# Side-chain changes in a nanobody against a Streptococcaceae Ig domain-containing protein

The target is an Ig domain-containing protein from Streptococcaceae.

Target sequence: MITADDATVTEKAPISPIPVTVTDEDDDTIAIDPNDVTGLPDGLAYNPATEAIEGTPTVSDWGTTEESRDFPVEIKATDGAGNEATKTITITVQRDTDGDGDPDVTDPDDDGIKDEDDKNPKTDT

Starting nanobody, numbered sequentially along the chain: QLQLVESGGGLVQAGGSMRLSCAASRNDDSWLYGWHRQAPGKQRELVAKIYKDPTAYADSVKGRFTISRDNTKNTVYLQMNSLKVEDTAVYYCAAIIWRLKRIYWGQGTQVTVSS

Backbone model:
Amino acid sequence: MITADDATVTEKAPISPIPVTVTDEDDDTIAIDPNDVTGLPDGLAYNPATEAIEGTPTVSDWGTTEESRDFPVEIKATDGAGNEATKTITITVQRDTDGDGDPDVTDPDDDGIKDEDDKNPKTDT
Amino acid sequence: QLQLVESGGGLVQAGGSMRLSCAASRNDDSWLYGWHRQAPGKQRELVAKIYKDPTAYADSVKGRFTISRDNTKNTVYLQMNSLKVEDTAVYYCAAIIWRLKRIYWGQGTQVTVSS
């Protein structure tokens, strides 16, 4: 039994860890191989010690009007008997070009143009 | 075949310290290592685990126990400080090798904490 929920996170900030656990009534030592958690946004990874998806997500190719992007993440677990379980969750990454925690969606001067500067994550600190 | 051998257990007074060692016949930095323990009449419980650098601990040992690894010696350690009588148990080393989808266990080492 894989336990994991959909999550919404903000790019360029460390996320609150997204718990991903597996339970097996016969085996309390079952664990998820980090390589069996696929589809993650860049900057995120599954940590089998903490049993969570962690990290700082980034998206390098936002569309001009794109304010968020859904990432379908597939989780596979195999128990000691060779039985497989699969679950898909959606991680939604919200755009945050300057990294201040505010979405970019309310800046119409930038959203009306396909502009390479929309992909620049900084205003040169 | 991976072999895990625990050592370092024994008798210690409450408040004392002890370090357990788990020697592995092979090592890969991508394997998940852990320490588990089983007290008499209780189910085996996770104590600590380490995956590369990240670690996690059972609530009952946080701040008192530290898991670490030395890849040059193929050894995983459990440093146990401020020991309590309730830490008395057989301690087992474990490793998960992802490609084999298998967990390997050591034979266990007894830790006894006297008041």

All structures here are computed, so every effect on binding is a prediction rather than a measurement.

## CDR3 and the neighbouring CDR2 contacts

The first variant combines Tyr51Asn and Trp98Leu in the binder, and the modelled interaction gets weaker. In the starting design, Tyr51 of CDR2 rests against target Pro34 and Pro48, while Trp98 of CDR3 covers target Ala31 through Pro34 as well as Pro48. With the smaller side chains, the binder has no reliable placement. Aromatic faces pack well on proline rings, so either loss could matter, and the starting design remains the incumbent.

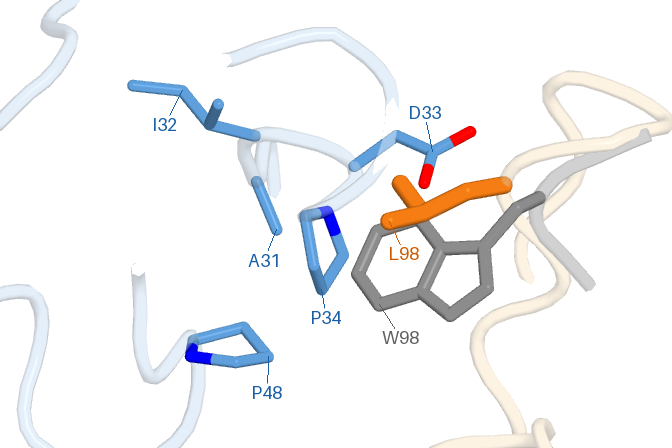
Trp98Leu laid onto the earlier pose, with the old side chain gray, the new one orange, and target Ala31 to Pro34 and Pro48 blue. These views use one predicted model apiece and draw its polar contacts as dashes; the text goes by what most predictions agree on, which may be fewer bonds.

Ile96Lys and Ile103Leu, both in CDR3, together give a predicted gain. Binder position 96 only grazes target Thr29 and Ala31 before and after, and Leu103 lies against Thr29 as isoleucine did. A lysine may suit the acidic stretch preceding Thr29, but the contacts neither explain the gain nor separate the changes. Both are carried forward in the new incumbent.

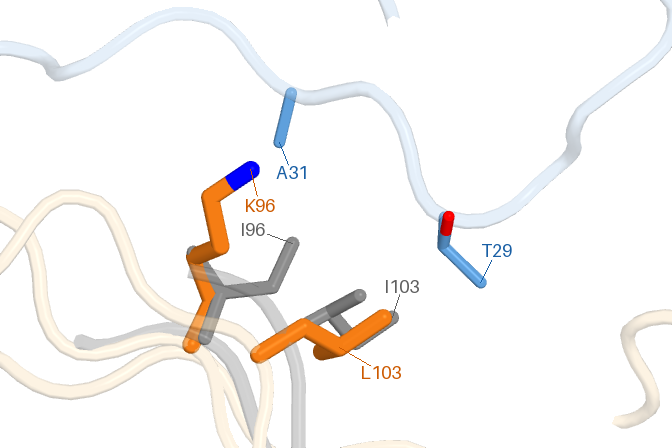
Ile96Lys and Ile103Leu beside target Thr29 and Ala31.

With Trp98His alone, the modelled interaction gets much weaker. The indole spans target Ala31 to Pro34 and reaches Pro48, whereas the histidine variant has no dependable binding mode. Histidine is aromatic too, but it is probably too small and polar to bridge these two target loops.

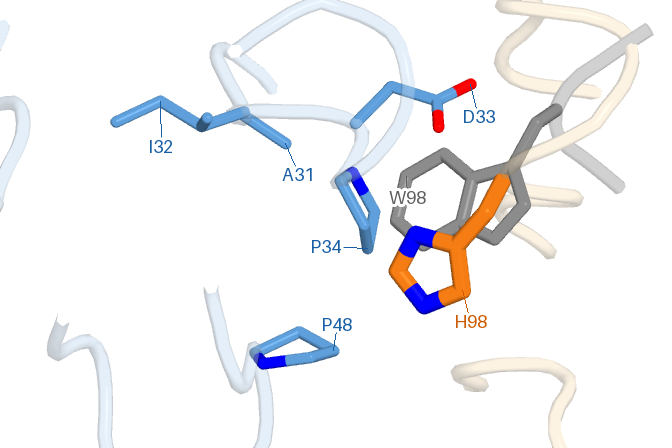
Trp98His with target Ala31 to Pro34 and Pro48.

Lys49Val, in CDR2, brings a large predicted loss. The binder's lysine forms a salt bridge with target Glu51, donates a hydrogen bond to the backbone of target Pro48 and leans on target Ala49. Valine is short and uncharged and can supply neither polar interaction, which may be why the complex becomes uncertain.

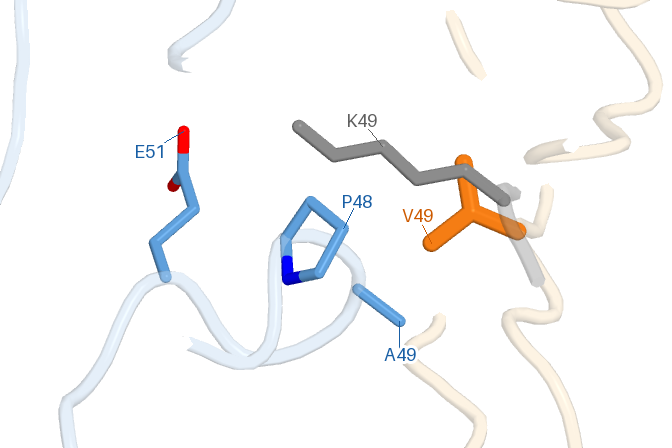
Lys49Val with target Pro48, Ala49 and Glu51.

Back in CDR3, Trp98Arg weakens the modelled interaction sharply. No well-defined arrangement replaces the tryptophan's packing across target Ala31 to Pro34 and Pro48. Arginine has reach and a charge that might complement target Asp33, so the result suggests that this patch depends more on a broad, largely nonpolar ring.

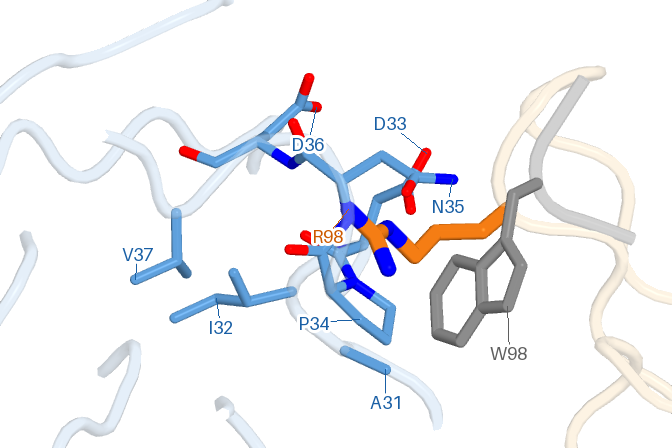
Trp98Arg superposed on the earlier pose, with target Ala31 through Val37.

## CDR2 and CDR1 around the target's Pro48 loop

Pairing Lys49Met with Thr55Tyr in CDR2 produces a large predicted loss, and the binder's position is left in doubt. Methionine keeps much of lysine's length but lacks the amine that engages target Glu51 and the Pro48 backbone. Tyrosine adds bulk where binder Thr55 only brushes target Ala49 and Thr50. Either change could be responsible.

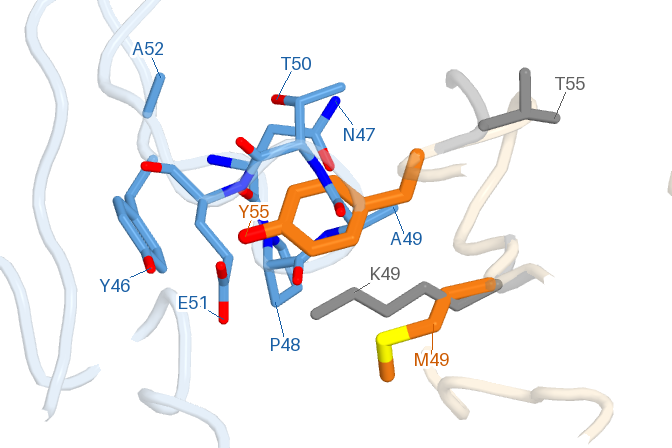
Lys49Met and Thr55Tyr laid onto the earlier pose, with target Tyr46 through Ala52.

The next variant carries Tyr51Glu and Pro54Tyr, and its modelled interaction is far weaker. In the incumbent, Tyr51 contacts target Pro34 and Pro48, and binder Pro54 sits against target Asn47; the variant cannot be placed with confidence. Glutamate trades a ring for a negative charge facing an acidic target, a plausible cost that cannot be separated from the added bulk at position 54.

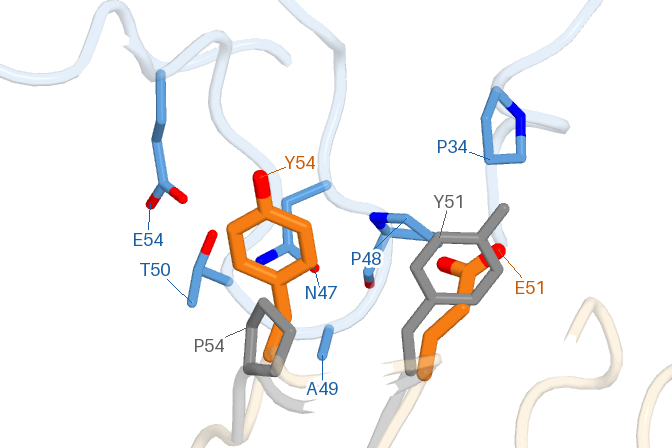
Tyr51Glu and Pro54Tyr on the earlier pose, with target Pro34, Asn47 to Thr50 and Glu54.

Tyr51Val by itself gives a large predicted loss. The ring that lay against target Pro34 and Pro48 is gone, and no convincing complex forms in the model. Hydrophobic character alone seems insufficient here, presumably because a short, branched side chain cannot reach both prolines.

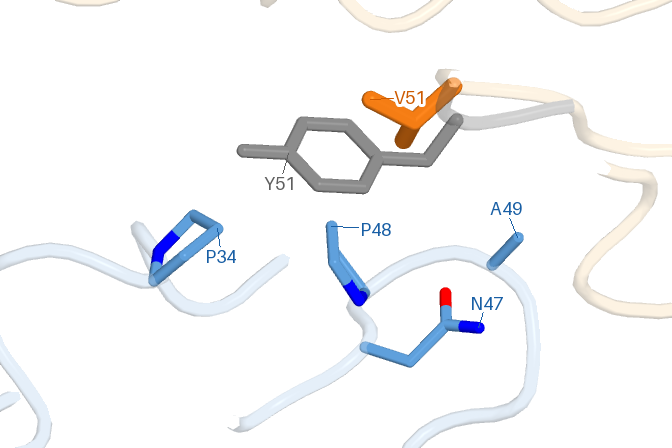
Tyr51Val overlaid on the earlier pose, with target Pro34 and Asn47 to Ala49.

When Leu32Val in CDR1 accompanies Pro54Tyr, the modelled interaction gets much weaker. Binder Leu32 normally meets target Pro48 and Ala49, and Pro54 meets target Asn47, but the new contacts are too uncertain to read. Valine may fall short of the loop, tyrosine may crowd it, or both.

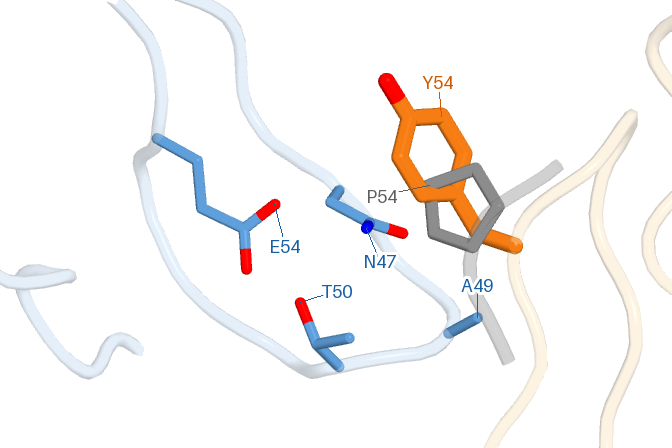
Pro54Tyr with target Asn47, Ala49, Thr50 and Glu54.

Lys49Tyr with Ala56Tyr leads to a large predicted loss and an unresolved binding mode. The first change removes the positive partner of target Glu51. The second puts a large ring where the binder's alanine just reaches target Ala49 and Thr50. Lost charge pairing would fit the other variants at binder position 49, although crowding may contribute.

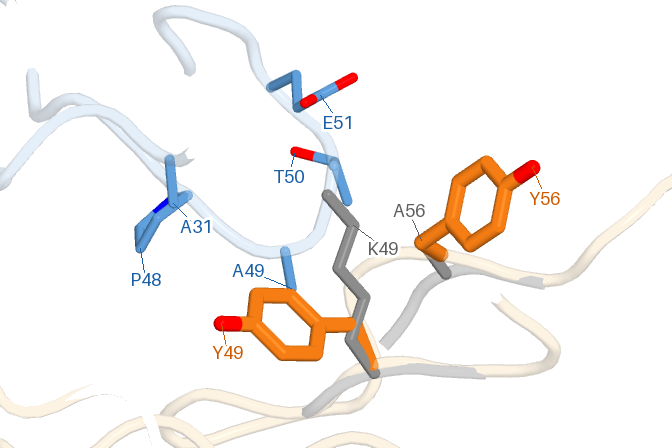
Lys49Tyr and Ala56Tyr on the earlier pose, with target Ala31 and Pro48 to Glu51.

The single change Leu32Pro makes the modelled interaction far weaker. Leucine's packing against target Pro48 and Ala49 gives way to a poorly defined complex. Proline shortens the side chain, removes a backbone NH and restricts the chain, so the cost could lie in lost contact or in a distorted CDR1.

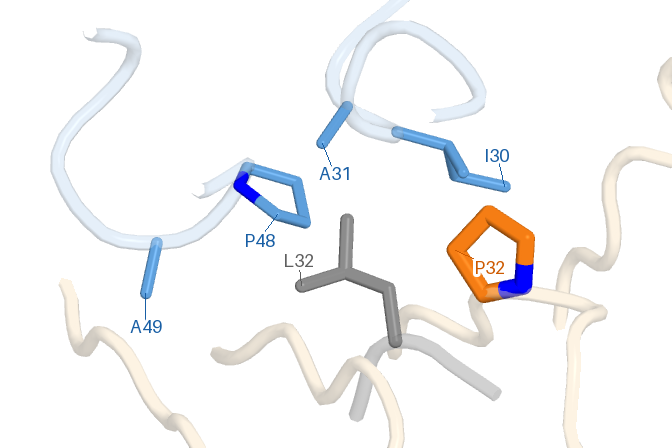
Leu32Pro with target Ile30, Ala31, Pro48 and Ala49.

Thr55Ile, in CDR2, results in a large predicted loss. Threonine makes only glancing contact with target Ala49 and Thr50, yet the isoleucine variant has no trustworthy placement. So little contact does not explain the result; the hydroxyl may help maintain the local shape or solvation of CDR2.

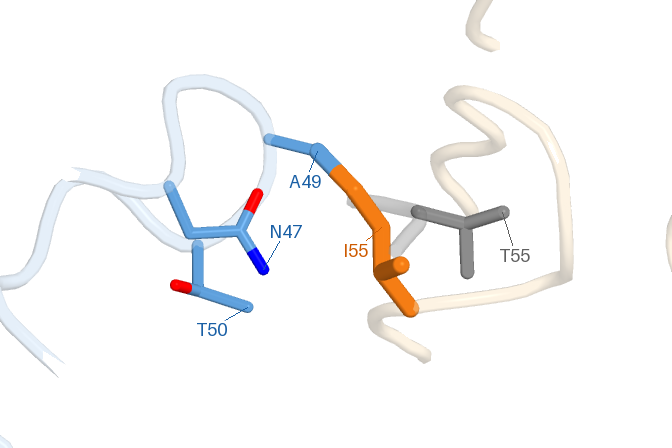
Thr55Ile beside target Asn47, Ala49 and Thr50.

Combining Leu32Asn and Pro54Leu weakens the modelled interaction greatly and leaves the binder's orientation uncertain. Asparagine offers a polar amide to target Pro48 and Ala49, which had a hydrocarbon partner. Leucine enlarges the binder residue next to target Asn47. Both are plausible penalties, but their shares are unknown.

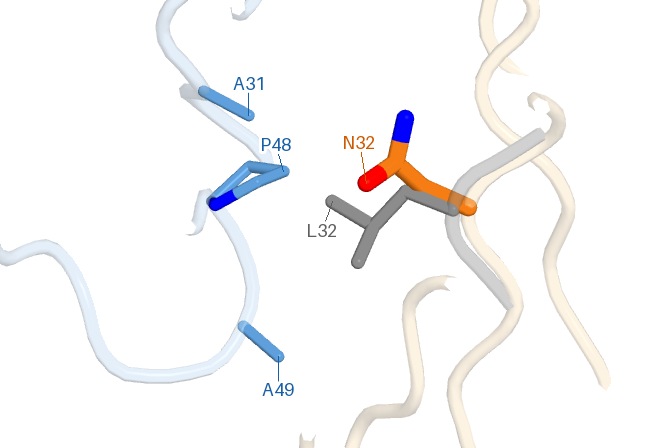
Leu32Asn superposed on the earlier pose, with target Ala31, Pro48 and Ala49.

For Ala56Gln, the outcome is a large predicted loss. The binder's alanine scarcely meets target Ala49 and Thr50, and with glutamine there is no reliable fit. Light contact need not mean spare room, and a longer side chain may keep CDR2 from seating against the loop.

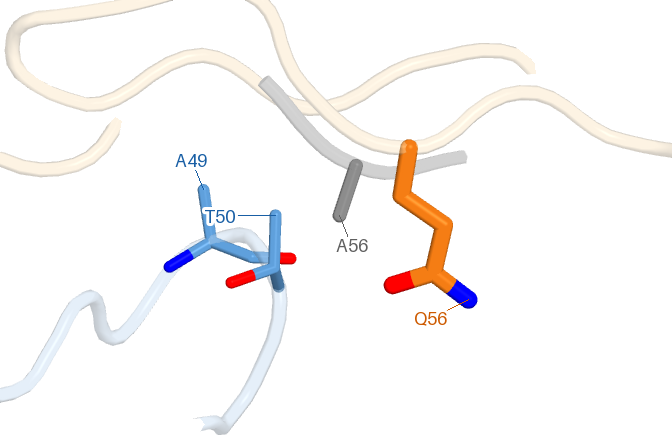
Ala56Gln beside target Ala49 and Thr50.

With Pro54Gly, the modelled interaction gets much stronger. Proline pressed against target Asn47, whereas glycine only skims Asn47, Ala49 and Thr50. The added contacts come from binder Tyr51, which gains a backbone hydrogen bond to target Asn47 and packing against Asn47 and Ala49. Removing the proline's bulk and rigidity probably lets CDR2 settle more closely on the target. This variant becomes the incumbent.

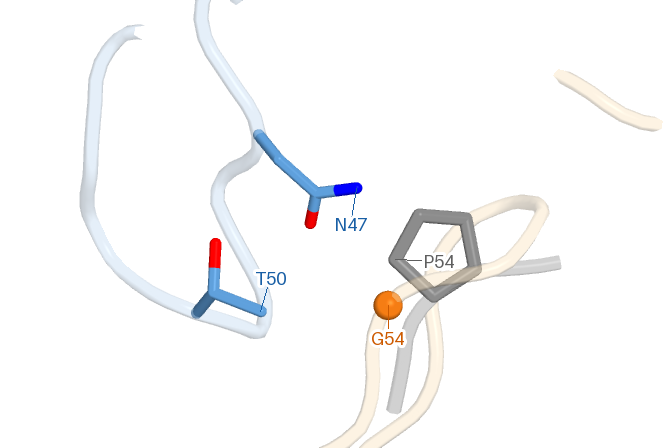
Pro54Gly beside target Asn47 and Thr50.

On that background, Ala56Leu causes a large predicted loss. Alanine now has only a marginal contact with target Ala49, and the leucine variant cannot be positioned with any certainty. Since polar glutamine and nonpolar leucine both fare badly, size is the likelier problem.

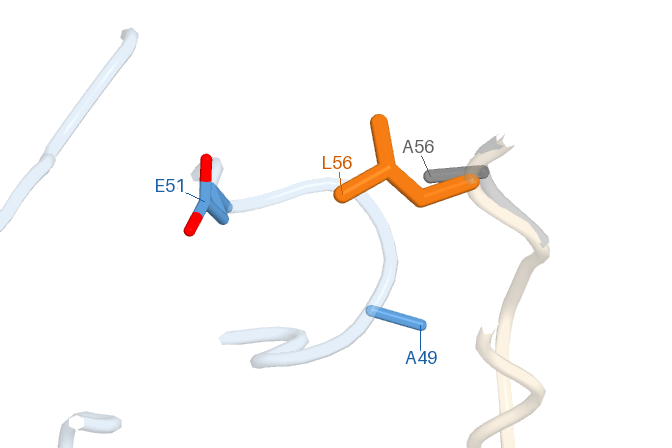
Ala56Leu laid onto the earlier pose, with target Ala49 and Glu51.

## The target's Thr29 loop and the CDR2 face

Leu103Val, in CDR3, yields a predicted gain. Both side chains lie against target Thr29, but with valine in place, binder framework residue His36 gains a hydrogen bond to target Asp28 and packing against Asp28 and Thr29. The shorter side chain may let this loop approach the framework. Val103 is kept in the new incumbent.

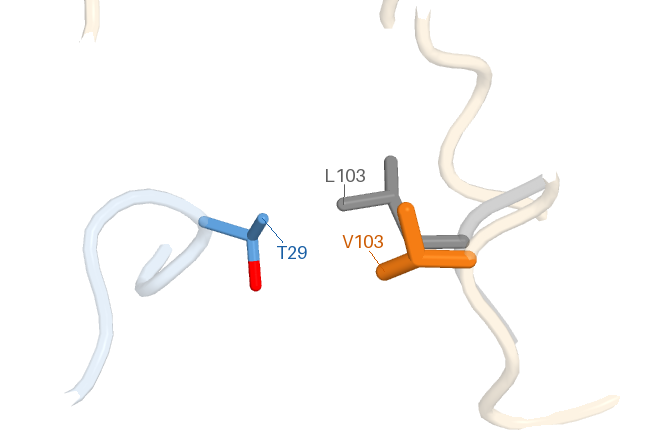
Leu103Val beside target Thr29.

Lys49Phe and Tyr51Val together make the modelled interaction far weaker, with no credible binding mode. Phenylalanine cannot reproduce lysine's salt bridge to target Glu51 or its hydrogen bond to the Pro48 backbone. Valine offers much less surface than the tyrosine, which now contacts target Pro34 and Asn47 to Ala49. The loss agrees with the earlier single changes at both positions.

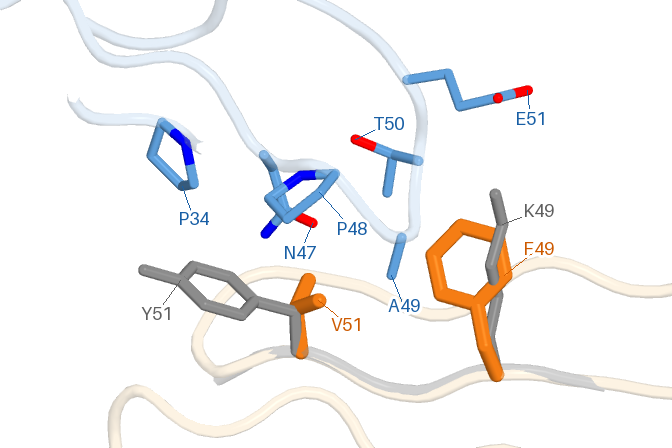
Lys49Phe and Tyr51Val on the earlier pose, with target Pro34 and Asn47 to Glu51.

## The interface as a whole

The best design carries Pro54Gly, Ile96Lys and Ile103Val relative to the start, and its modelled interaction is much stronger, with a confidently predicted interface.

Its sequence: QLQLVESGGGLVQAGGSMRLSCAASRNDDSWLYGWHRQAPGKQRELVAKIYKDGTAYADSVKGRFTISRDNTKNTVYLQMNSLKVEDTAVYYCAAKIWRLKRVYWGQGTQVTVSS

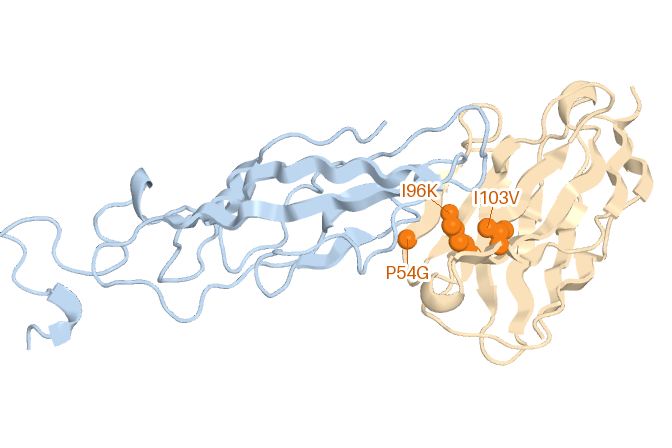
The whole final complex, with the target pale blue, the binder pale orange and the side chains that differ from the start as orange spheres.

This target presents mostly loops, and around its Pro34 and Pro48 the predictions favor broad aromatic side chains at binder positions 51 and 98: tyrosine and tryptophan, respectively. They also favor binder Lys49, whose amine reaches both target Glu51 and the Pro48 backbone, and the nonpolar binder Leu32 against target Pro48 and Ala49. The case for leucine is less complete, since only proline is tested there alone.

Along the acidic loop, the predictions favor compact packing with polar support. Binder Val103 and Trp105 rest on target Thr29, and binder Lys96 hydrogen-bonds to its backbone. From the framework, His36 makes a hydrogen bond and Arg44 a salt bridge to target Asp28, while Gln43 hydrogen-bonds to the backbone of target Glu25. Among these binder positions, only 103 is isolated by a variant.

Around the main CDR2 contacts, the predictions favor small binder residues: glycine at 54, threonine at 55 and alanine at 56. They argue against adding bulk there, replacing either aromatic anchor or removing the charge of Lys49. A binder is expected to do best when it keeps those anchors and leaves room for the target's loops to come close.